Tuning a minibinder against an immunity protein 35 domain

An arginine projects from a helix in the middle of the binding site, with charged neighbours on one side and a proline and a tryptophan on the other. It belongs to our target, an Immunity protein 35 domain-containing protein from Streptomycetaceae. Nothing here is measured: every structure and outcome is a computed prediction.

Target sequence: MTITMEDLRAGVERIAARLDGVERRDLVGFAASYELRPYLEVHDGVAHWILGERSDVLDRRTTRDLDEALYWAAREATRPLSWRRQAARHHLRPPGREPGREPGHPARIVALAEQAALLRGLDPAWGRRFLAELPTEHPGVPAAEVAACLADRPAD

Starting binder, 63 residues: DDDEIDEEVLRVLRKILKRYPNISVSDAYFLWKMELRERGLLSERRTKKLFKKFFKVRKELKR

Co-folded model of the target and the binder:
């Protein structure tokens, strides 16, 4: 299989067009920059997901599967959007002055449920994958509570 | 003081990484910024600089 930059750009544009309220800064880039922003490159038909600046790479993932690369892009776009939607739904702003707040904070649970719903809307398999990955990616978050929160959401 | 702020900001990051040892770098950076914003400690410039420095050191220690 051979991935092209055009495949990635078209896929990211399609994702962005289907995410109501997504902003340009939420999306992955397509070239290295001085910003600490994930970007995509293609080398020999392989997609590379890179977090970093020019020679200062903090993380790199590779795939020959276009669906995999676009899942990574969708996760990046939906993460900040889900947080904004969580804030809007609850009409709450947690105090920024509470030291030692735990990562399982209810706002985090709602945000992850919103992200799962956004991914599910883009591709049901992406939604299922995101939920299945929660124990590994977020081991301190109660995955069952995220799933319950997702099940209680109104239908879009 | 800047040094005290930097240490508190990095303490939050270390807490996140201890709680989520398998967290991706991208997720860690995002969660860290959200926690700092809620604590009134977020400076985009400081967090970018400290995050890059912190992860370069960790990368070298893994050798």
């Amino acid at each position: 299989m051979t991935i092209t930059m055009e495949d990635l750009r078209a896929g990211v544009e399609r994702i962005a067009a289907r995410l109501d309220g997504v902003e340009r800064r939420d999306l992955v880039g397509f070239a290295a920059s001085y910003e600490l922003r994930p970007y995509l490159e293609v080398h020999d038909g392989v997609a590379h997901w890179i977090l970093g600046e020019r020679s200062d790479v903090l993380d790199r993932r590779t795939t020959r599967d276009l669906d995999e690369a676009l899942y990574w892009a969708a996760r990046e776009a939906t993460r900040p959007l889900s947080w904004r939607r969580q804030a809007a739904r609850h009409h709450l702003r947690p105090p920024g002055r509470e030291p030692g707040r735990e990562p399982g904070h209810p706002a985090r649970i709602v945000a992850l449920a919103e992200q799962a719903a956004l991914l599910r809307g883009l591709d049901p398999a992406w939604g299922r994958r995101f939920l299945a990955e929660l124990p590994t990616e977020h081991p301190g978050v109660p995955a069952a509570e995220v799933a319950a929160c997702l099940a209680d959401r109104p239908a879009d | 003081d800047d040094d005290e702020i930097d240490e508190e900001v990095l303490r939050v990051l270390r807490k996140i990484l201890k709680r989520y040892p398998n967290i991706s770098v991208s997720d860690a950076y995002f969660l860290w910024k959200m926690e700092l914003r809620e604590r009134g400690l977020l400076s985009e410039r400081r967090t970018k600089k400290l995050f890059k420095k912190f992860f370069k050191v960790r990368k070298e220690l893994k050798r």

That arginine is the target's Arg79. From the binder's second helix, Ser26 hydrogen-bonds to it, Asp27 forms a salt bridge with it and Phe30 rests against it. The binder's third helix meets target Leu36, Glu53, Asp56 and Leu58. Each round mutates the best design so far, called the parent, and only improvements are carried forward.

1. Once tyrosine 20 is changed to lysine, the predicted interaction is undermined. In a binder loop, Tyr20 lies against target Pro103, Gly140 and Val141, whereas the lysine variant cannot be placed reliably. A long, charged side chain may suit this patch poorly, though there are no new contacts to judge by.

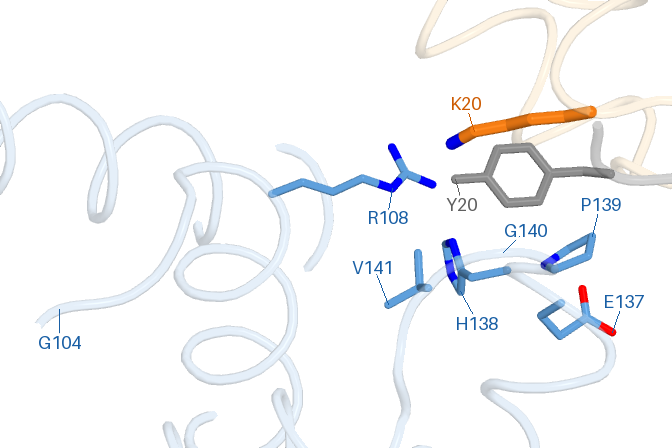
Tyrosine 20 to lysine near target Gly140 and Val141, with the old side chain gray, the new one orange and target residues blue. These views use one predicted model apiece and draw its polar contacts as dashes; the text goes by what most predictions agree on, which may be fewer bonds.

2. In our computational screen, tyrosine 20 to serine is predicted to strengthen binding. Ser20 only grazes target Arg108, Pro139 and Gly140, and binder Arg19 loses its packing against target Pro103. Reduced contact does not explain the gain, though the loop may prefer a small residue to either tyrosine or lysine. This becomes the parent.

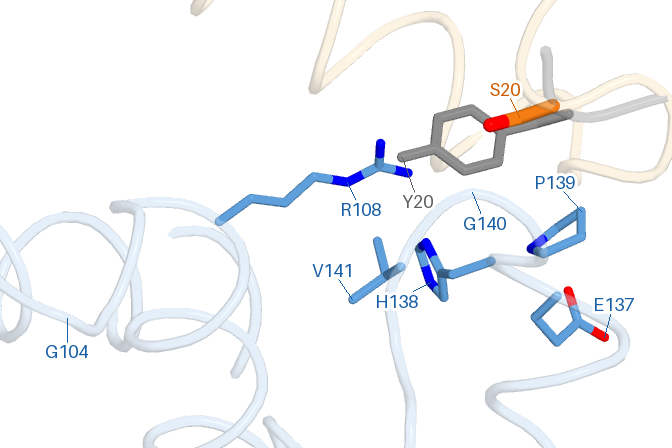
Tyrosine 20 to serine near target Arg108, Pro139 and Gly140.

3. Arginine 19 to glutamate, compared with the parent, is predicted to enhance affinity. This first-helix position skims target Gly140 before and Pro139 after. Meanwhile, binder Ser26 loses its hydrogen bond to target Arg79, and binder Lys56 its salt bridge to target Asp56. The contacts leave the improvement unexplained, but Glu19 is kept.

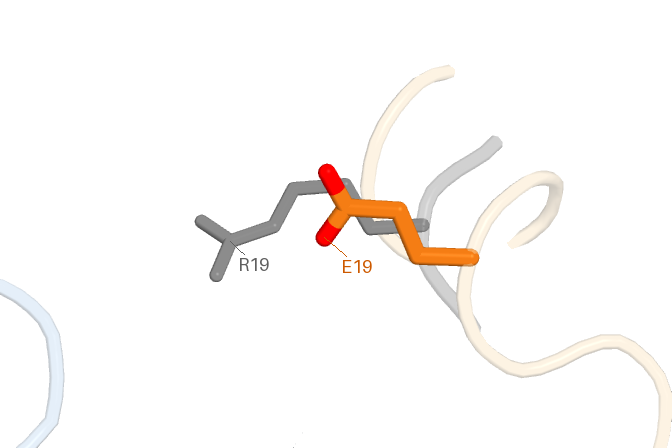
Arginine 19 to glutamate, with no target residue close enough to draw.

4. In silico, phenylalanine 51 to histidine should lower affinity sharply. On the third helix, Phe51 leans on target Leu58, while His51 meets target Leu36 and hydrogen-bonds to Glu53. The binder shifts, gaining some contacts but losing others, including the salt bridge from its Asp27 to target Arg75. A nonpolar ring against leucine probably helps hold the binder in register.

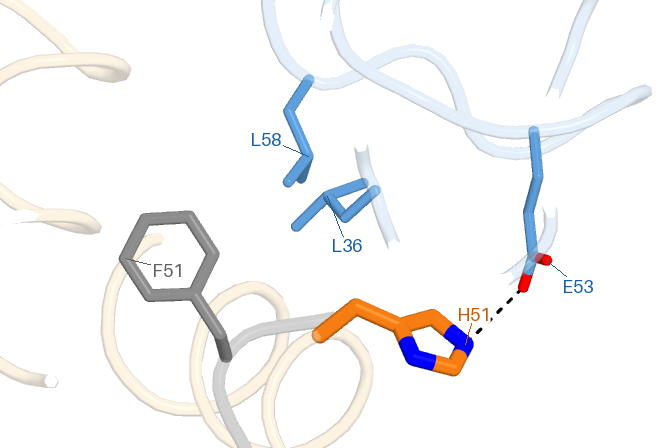
Phenylalanine 51 to histidine among target Leu36, Glu53 and Leu58.

5. The variant combining glutamate 19 to tyrosine with lysine 52 to arginine is predicted to perform far worse than the parent. Tyr19 gains packing against target Glu102 and Pro103, and third-helix Arg52 retains the lysine's salt bridges to target Glu53 and Asp56. New bridges form to target Arg101, but binder Asn22 and Leu31 leave target Thr136 and Arg108, respectively. Neither mutation can be blamed alone.

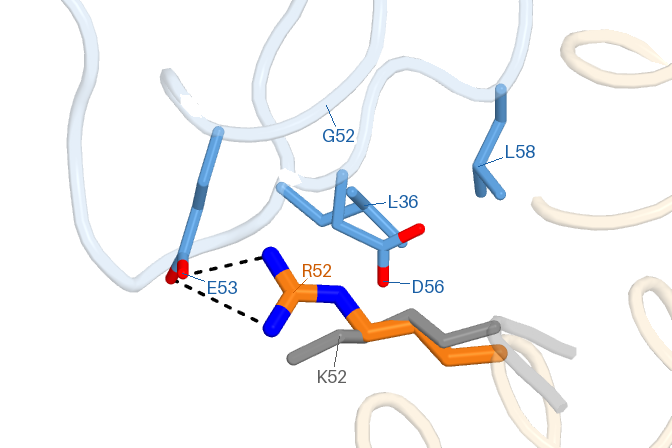
Lysine 52 to arginine beside target Glu53 and Asp56.

6. Once serine 24 is changed to arginine and valine 25 to isoleucine, the modelled interaction is strengthened. In the loop, Ser24 merely brushes target Arg61, whereas Arg24 forms salt bridges with target Glu133 and Glu137, perhaps outweighing repulsion from nearby Arg61, Arg75 and Arg129. Second-helix Ile25 keeps valine's contacts with target Leu51 and Asp59, and binder Lys15 now pairs with target Glu102. Both mutations enter the parent, their separate contributions unknown.

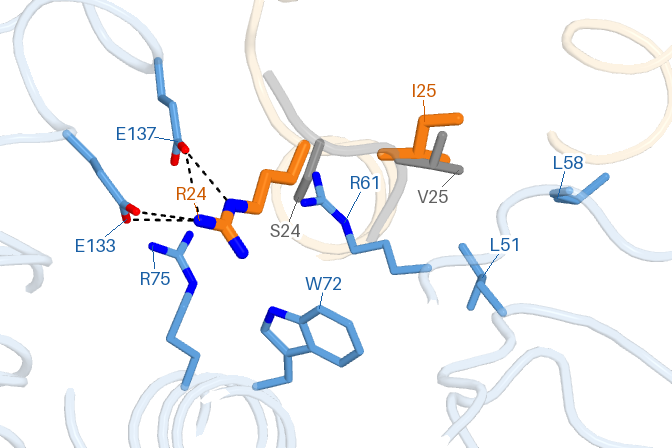
Serine 24 to arginine and valine 25 to isoleucine, with target Leu51, Arg61, Glu133 and Glu137.

7. Our screen predicts that lysine 15 to tyrosine greatly weakens binding. Lys15 reaches from the first helix to target Glu102, and with tyrosine no dependable binding arrangement emerges. Losing the charge may contribute, but so may introducing a bulky ring.

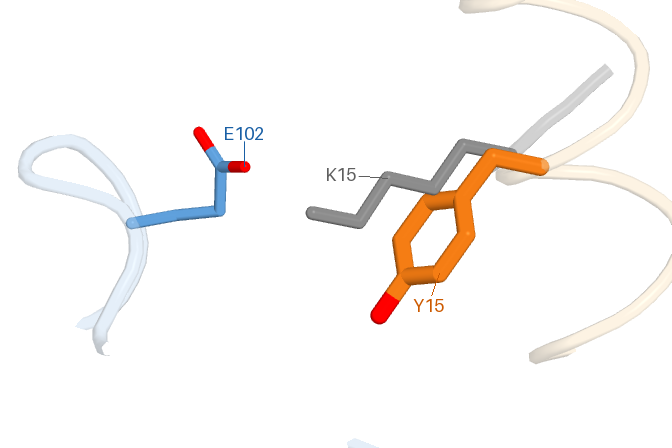
Lysine 15 to tyrosine near target Glu102, overlaid on the parent's pose.

8. Aspartate 27 to glutamate is predicted to reduce affinity far below the parent's. Asp27 bridges target Arg75 and Arg79, while Glu27 bridges Arg79 and Arg108 and touches His138. The binder's Asn22 and Ile23 also lose their packing. The charge is unchanged, so the extra methylene probably carries the carboxylate beyond its best position.

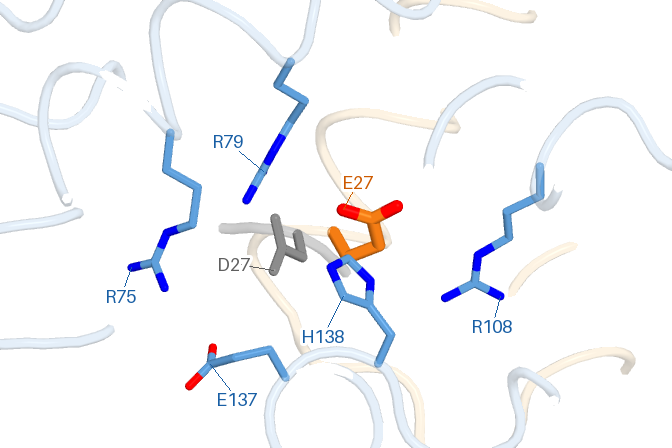
Aspartate 27 to glutamate among target Arg75, Arg79 and Arg108.

9. In silico, lysine 52 to glutamate should lower affinity severely. Lys52 pairs with target Glu53 and Asp56, while the variant's position on the target is uncertain. Placing a negative charge opposite these acids likely turns attraction into repulsion.

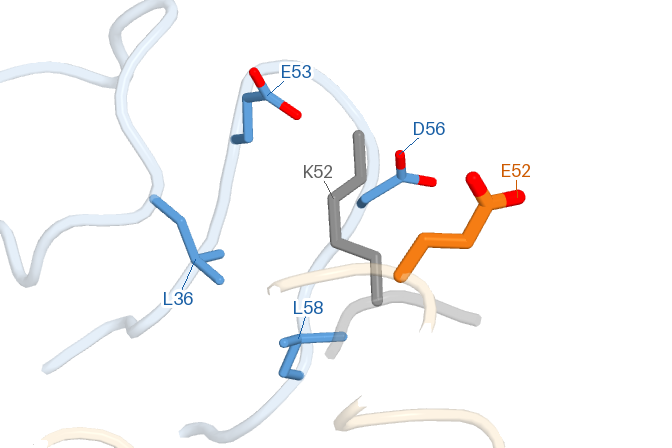
Lysine 52 to glutamate near target Glu53 and Asp56, overlaid on the parent's pose.

10. Against the target, the glutamate 35 to glutamine variant is computed to perform far worse than the parent. Neither side chain makes a lasting target contact from this second-helix position. Binder Lys15 loses its bridge to target Glu102, but the contacts offer little explanation for so large a drop.

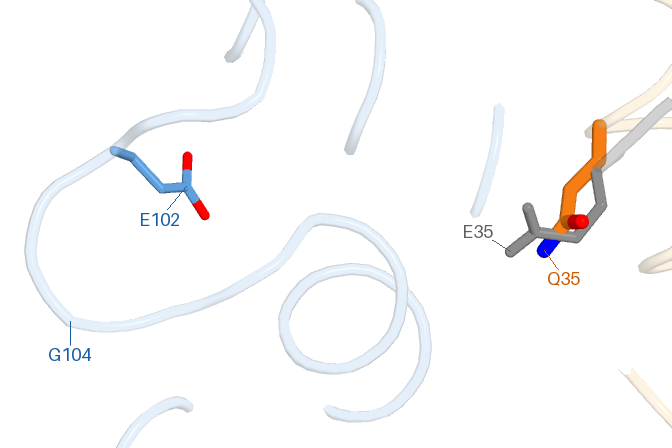
Glutamate 35 to glutamine near target Glu102 and Gly104.

11. Once tyrosine 29 is changed to glutamate, the predicted interaction is badly undermined. Tyr29, on the second helix, covers target Leu36, whereas Glu29 hardly reaches Leu36 or Leu51. Binder Lys48 also comes away from target Leu36. A carboxylate seems a poor substitute for a ring on this hydrophobic surface.

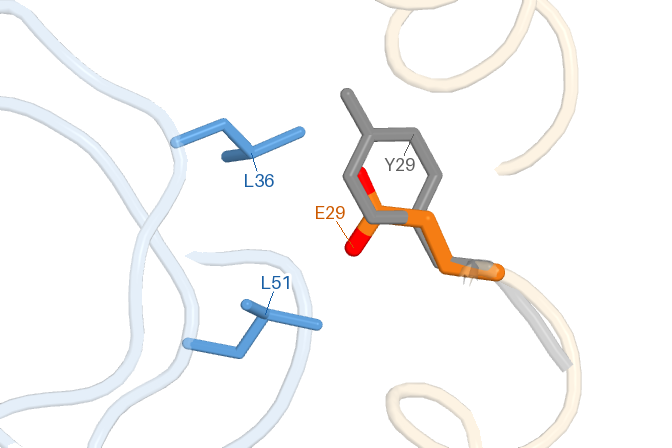
Tyrosine 29 to glutamate beside target Leu36 and Leu51.

12. In our computational screen, glutamate 35 to threonine is predicted to weaken binding greatly. Thr35 gains a faint contact with target Gly100, but the binder moves and its Asn22 and Ile23 leave target Thr136 and His138. Since both glutamine and threonine fare badly, the negative charge may matter even without a fixed partner.

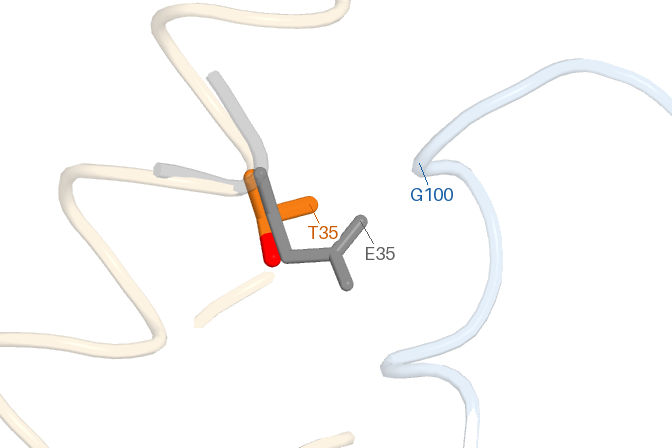
Glutamate 35 to threonine near target Gly100, with the parent overlaid on the variant's pose.

13. Lysine 48 to histidine, compared with the parent, is predicted to roughly preserve affinity. Third-helix Lys48 touches target Leu36, bridges to Glu53 and hydrogen-bonds to the backbone of Tyr34. His48 keeps the Leu36 contact and hydrogen-bonds to Glu53, which apparently suffices. The bridge from binder Lys15 disappears too, suggesting that it is dispensable. The parent retains Lys48.

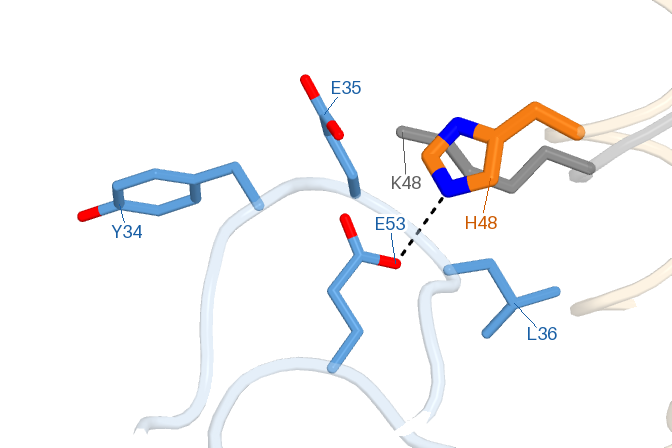
Lysine 48 to histidine among target Tyr34, Leu36 and Glu53.

14. In silico, leucine 31 to valine should lower affinity steeply. From the second helix, Leu31 spans target Trp83 and Arg108, while Val31 reaches only Arg108. Shorter reach may be responsible, as may valine's branching next to the backbone, which suits helices less well.

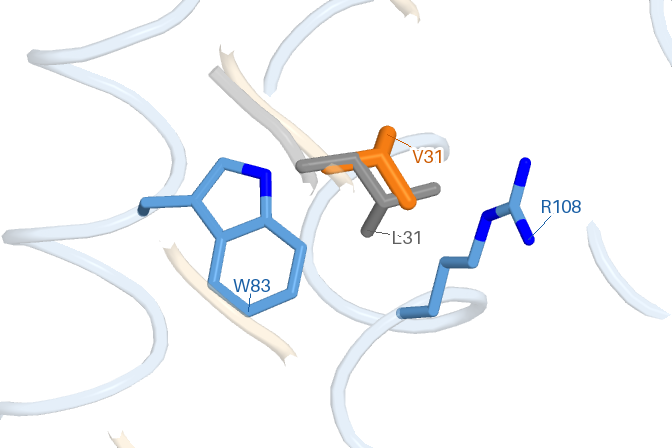
Leucine 31 to valine beside target Trp83 and Arg108.

15. The variant pairing arginine 24 to methionine with phenylalanine 30 to glutamate is predicted to perform far worse than the parent. Met24 trades salt bridges for packing against target Trp49, Arg61 and Trp72. Glu30 still touches target Arg79 but lacks the ring's contacts with Pro80 and Trp83. The binder shifts, and its Ser26 loses a hydrogen bond to target Glu76. Either mutation could be responsible.

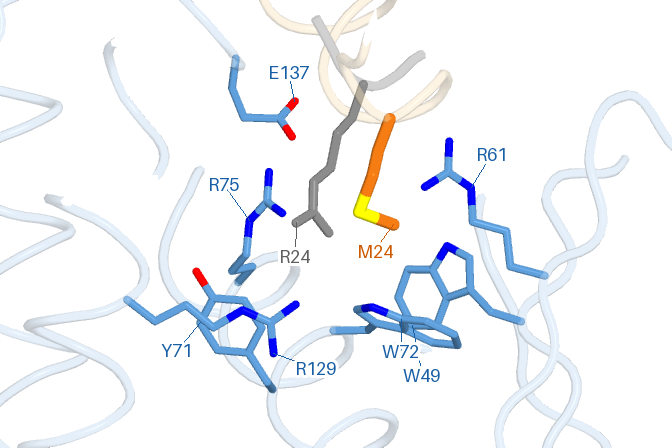
Arginine 24 to methionine among target Trp49, Arg61, Trp72 and Glu137.

16. Once isoleucine 23 is changed to tyrosine, the modelled interaction is greatly weakened. In the loop, Ile23 nestles against target His138, while Tyr23 only skims target Glu137, and binder Asp27 meets the histidine instead. The larger ring probably cannot fit where isoleucine sits.

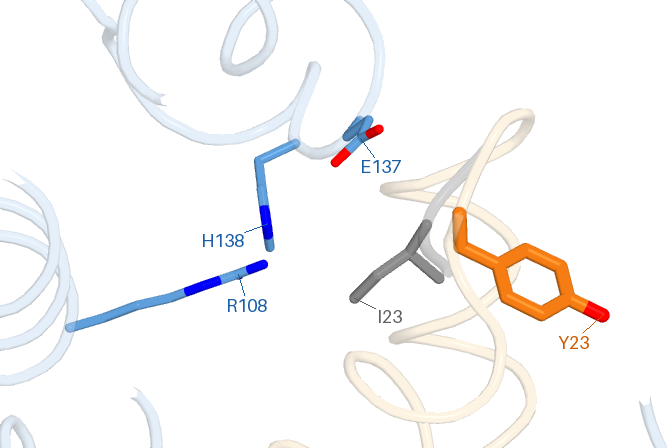
Isoleucine 23 to tyrosine near target Glu137 and His138.

17. Our screen predicts that arginine 24 to tyrosine weakens binding drastically. Like arginine, Tyr24 lies against target Arg61, Arg75 and Glu137, but it cannot form salt bridges with Glu133 and Glu137. New hydrogen bonds from binder Glu19 and Asn22 to the target backbone do not compensate. With packing preserved, the missing charge is the likely cause.

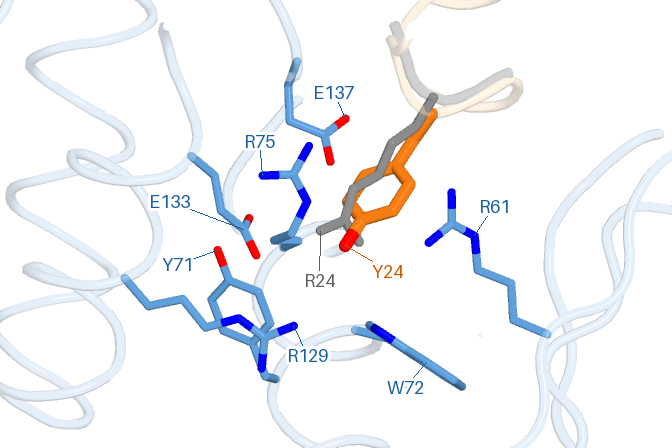
Arginine 24 to tyrosine among target Arg61, Arg75, Glu133 and Glu137.

18. Tryptophan 32 to phenylalanine, compared with the parent, is predicted to enhance affinity. Neither ring contacts the target consistently from this second-helix position. However, binder Ile25 gains target Trp49 and Leu58, and binder Phe55 gains target Asp59, while binder Leu31 leaves target Trp83. The smaller ring may act indirectly by letting the helices settle differently. Phe32 is kept.

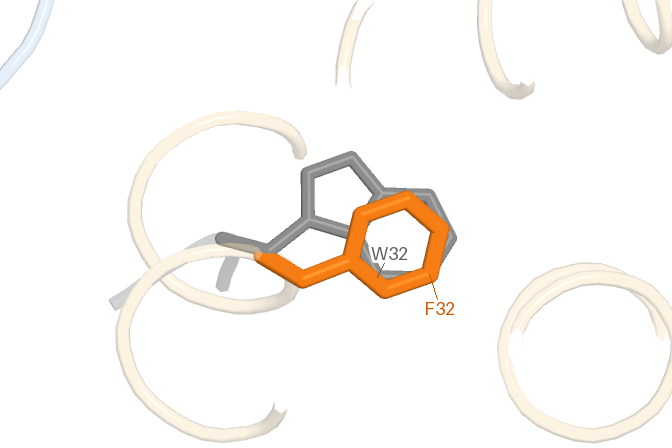
Tryptophan 32 to phenylalanine, with no target residue close enough to draw.

The best design carries Glu19, Ser20, Arg24, Ile25 and Phe32. It is predicted to bind far better than the start, and its interface is modelled with confidence.

Final binder: DDDEIDEEVLRVLRKILKESPNIRISDAYFLFKMELRERGLLSERRTKKLFKKFFKVRKELKR

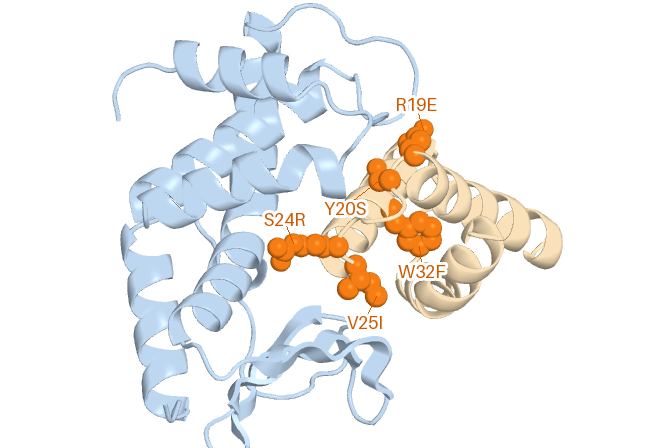
The final complex, with the target pale blue, the binder pale orange and side chains that differ from the start as orange spheres.

The predictions favor a binder that places its charges precisely: Arg24 toward target Glu133 and Glu137, the short Asp27 toward target Arg75 and Arg79, and Lys52 toward target Glu53 and Asp56. Around these they favor aliphatic side chains at binder positions 23 and 31, and aromatic rings at 29 and 51 against target Leu36 and Leu58. Binder Ile25, Ser26 and Phe30 also carry the interface, though none is tested alone, and position 48 accepts lysine or histidine.

At the margins, the predictions favor binder Glu19, a small Ser20, Phe32, and keeping Lys15 and Glu35, although contacts explain these preferences poorly. They disfavor acids facing the target's Leu36 or its Glu53 and Asp56, and, on the binder, an uncharged residue at 24, a longer acid at 27, a bulky ring at 23, a shorter side chain at 31 or a polar ring at 51.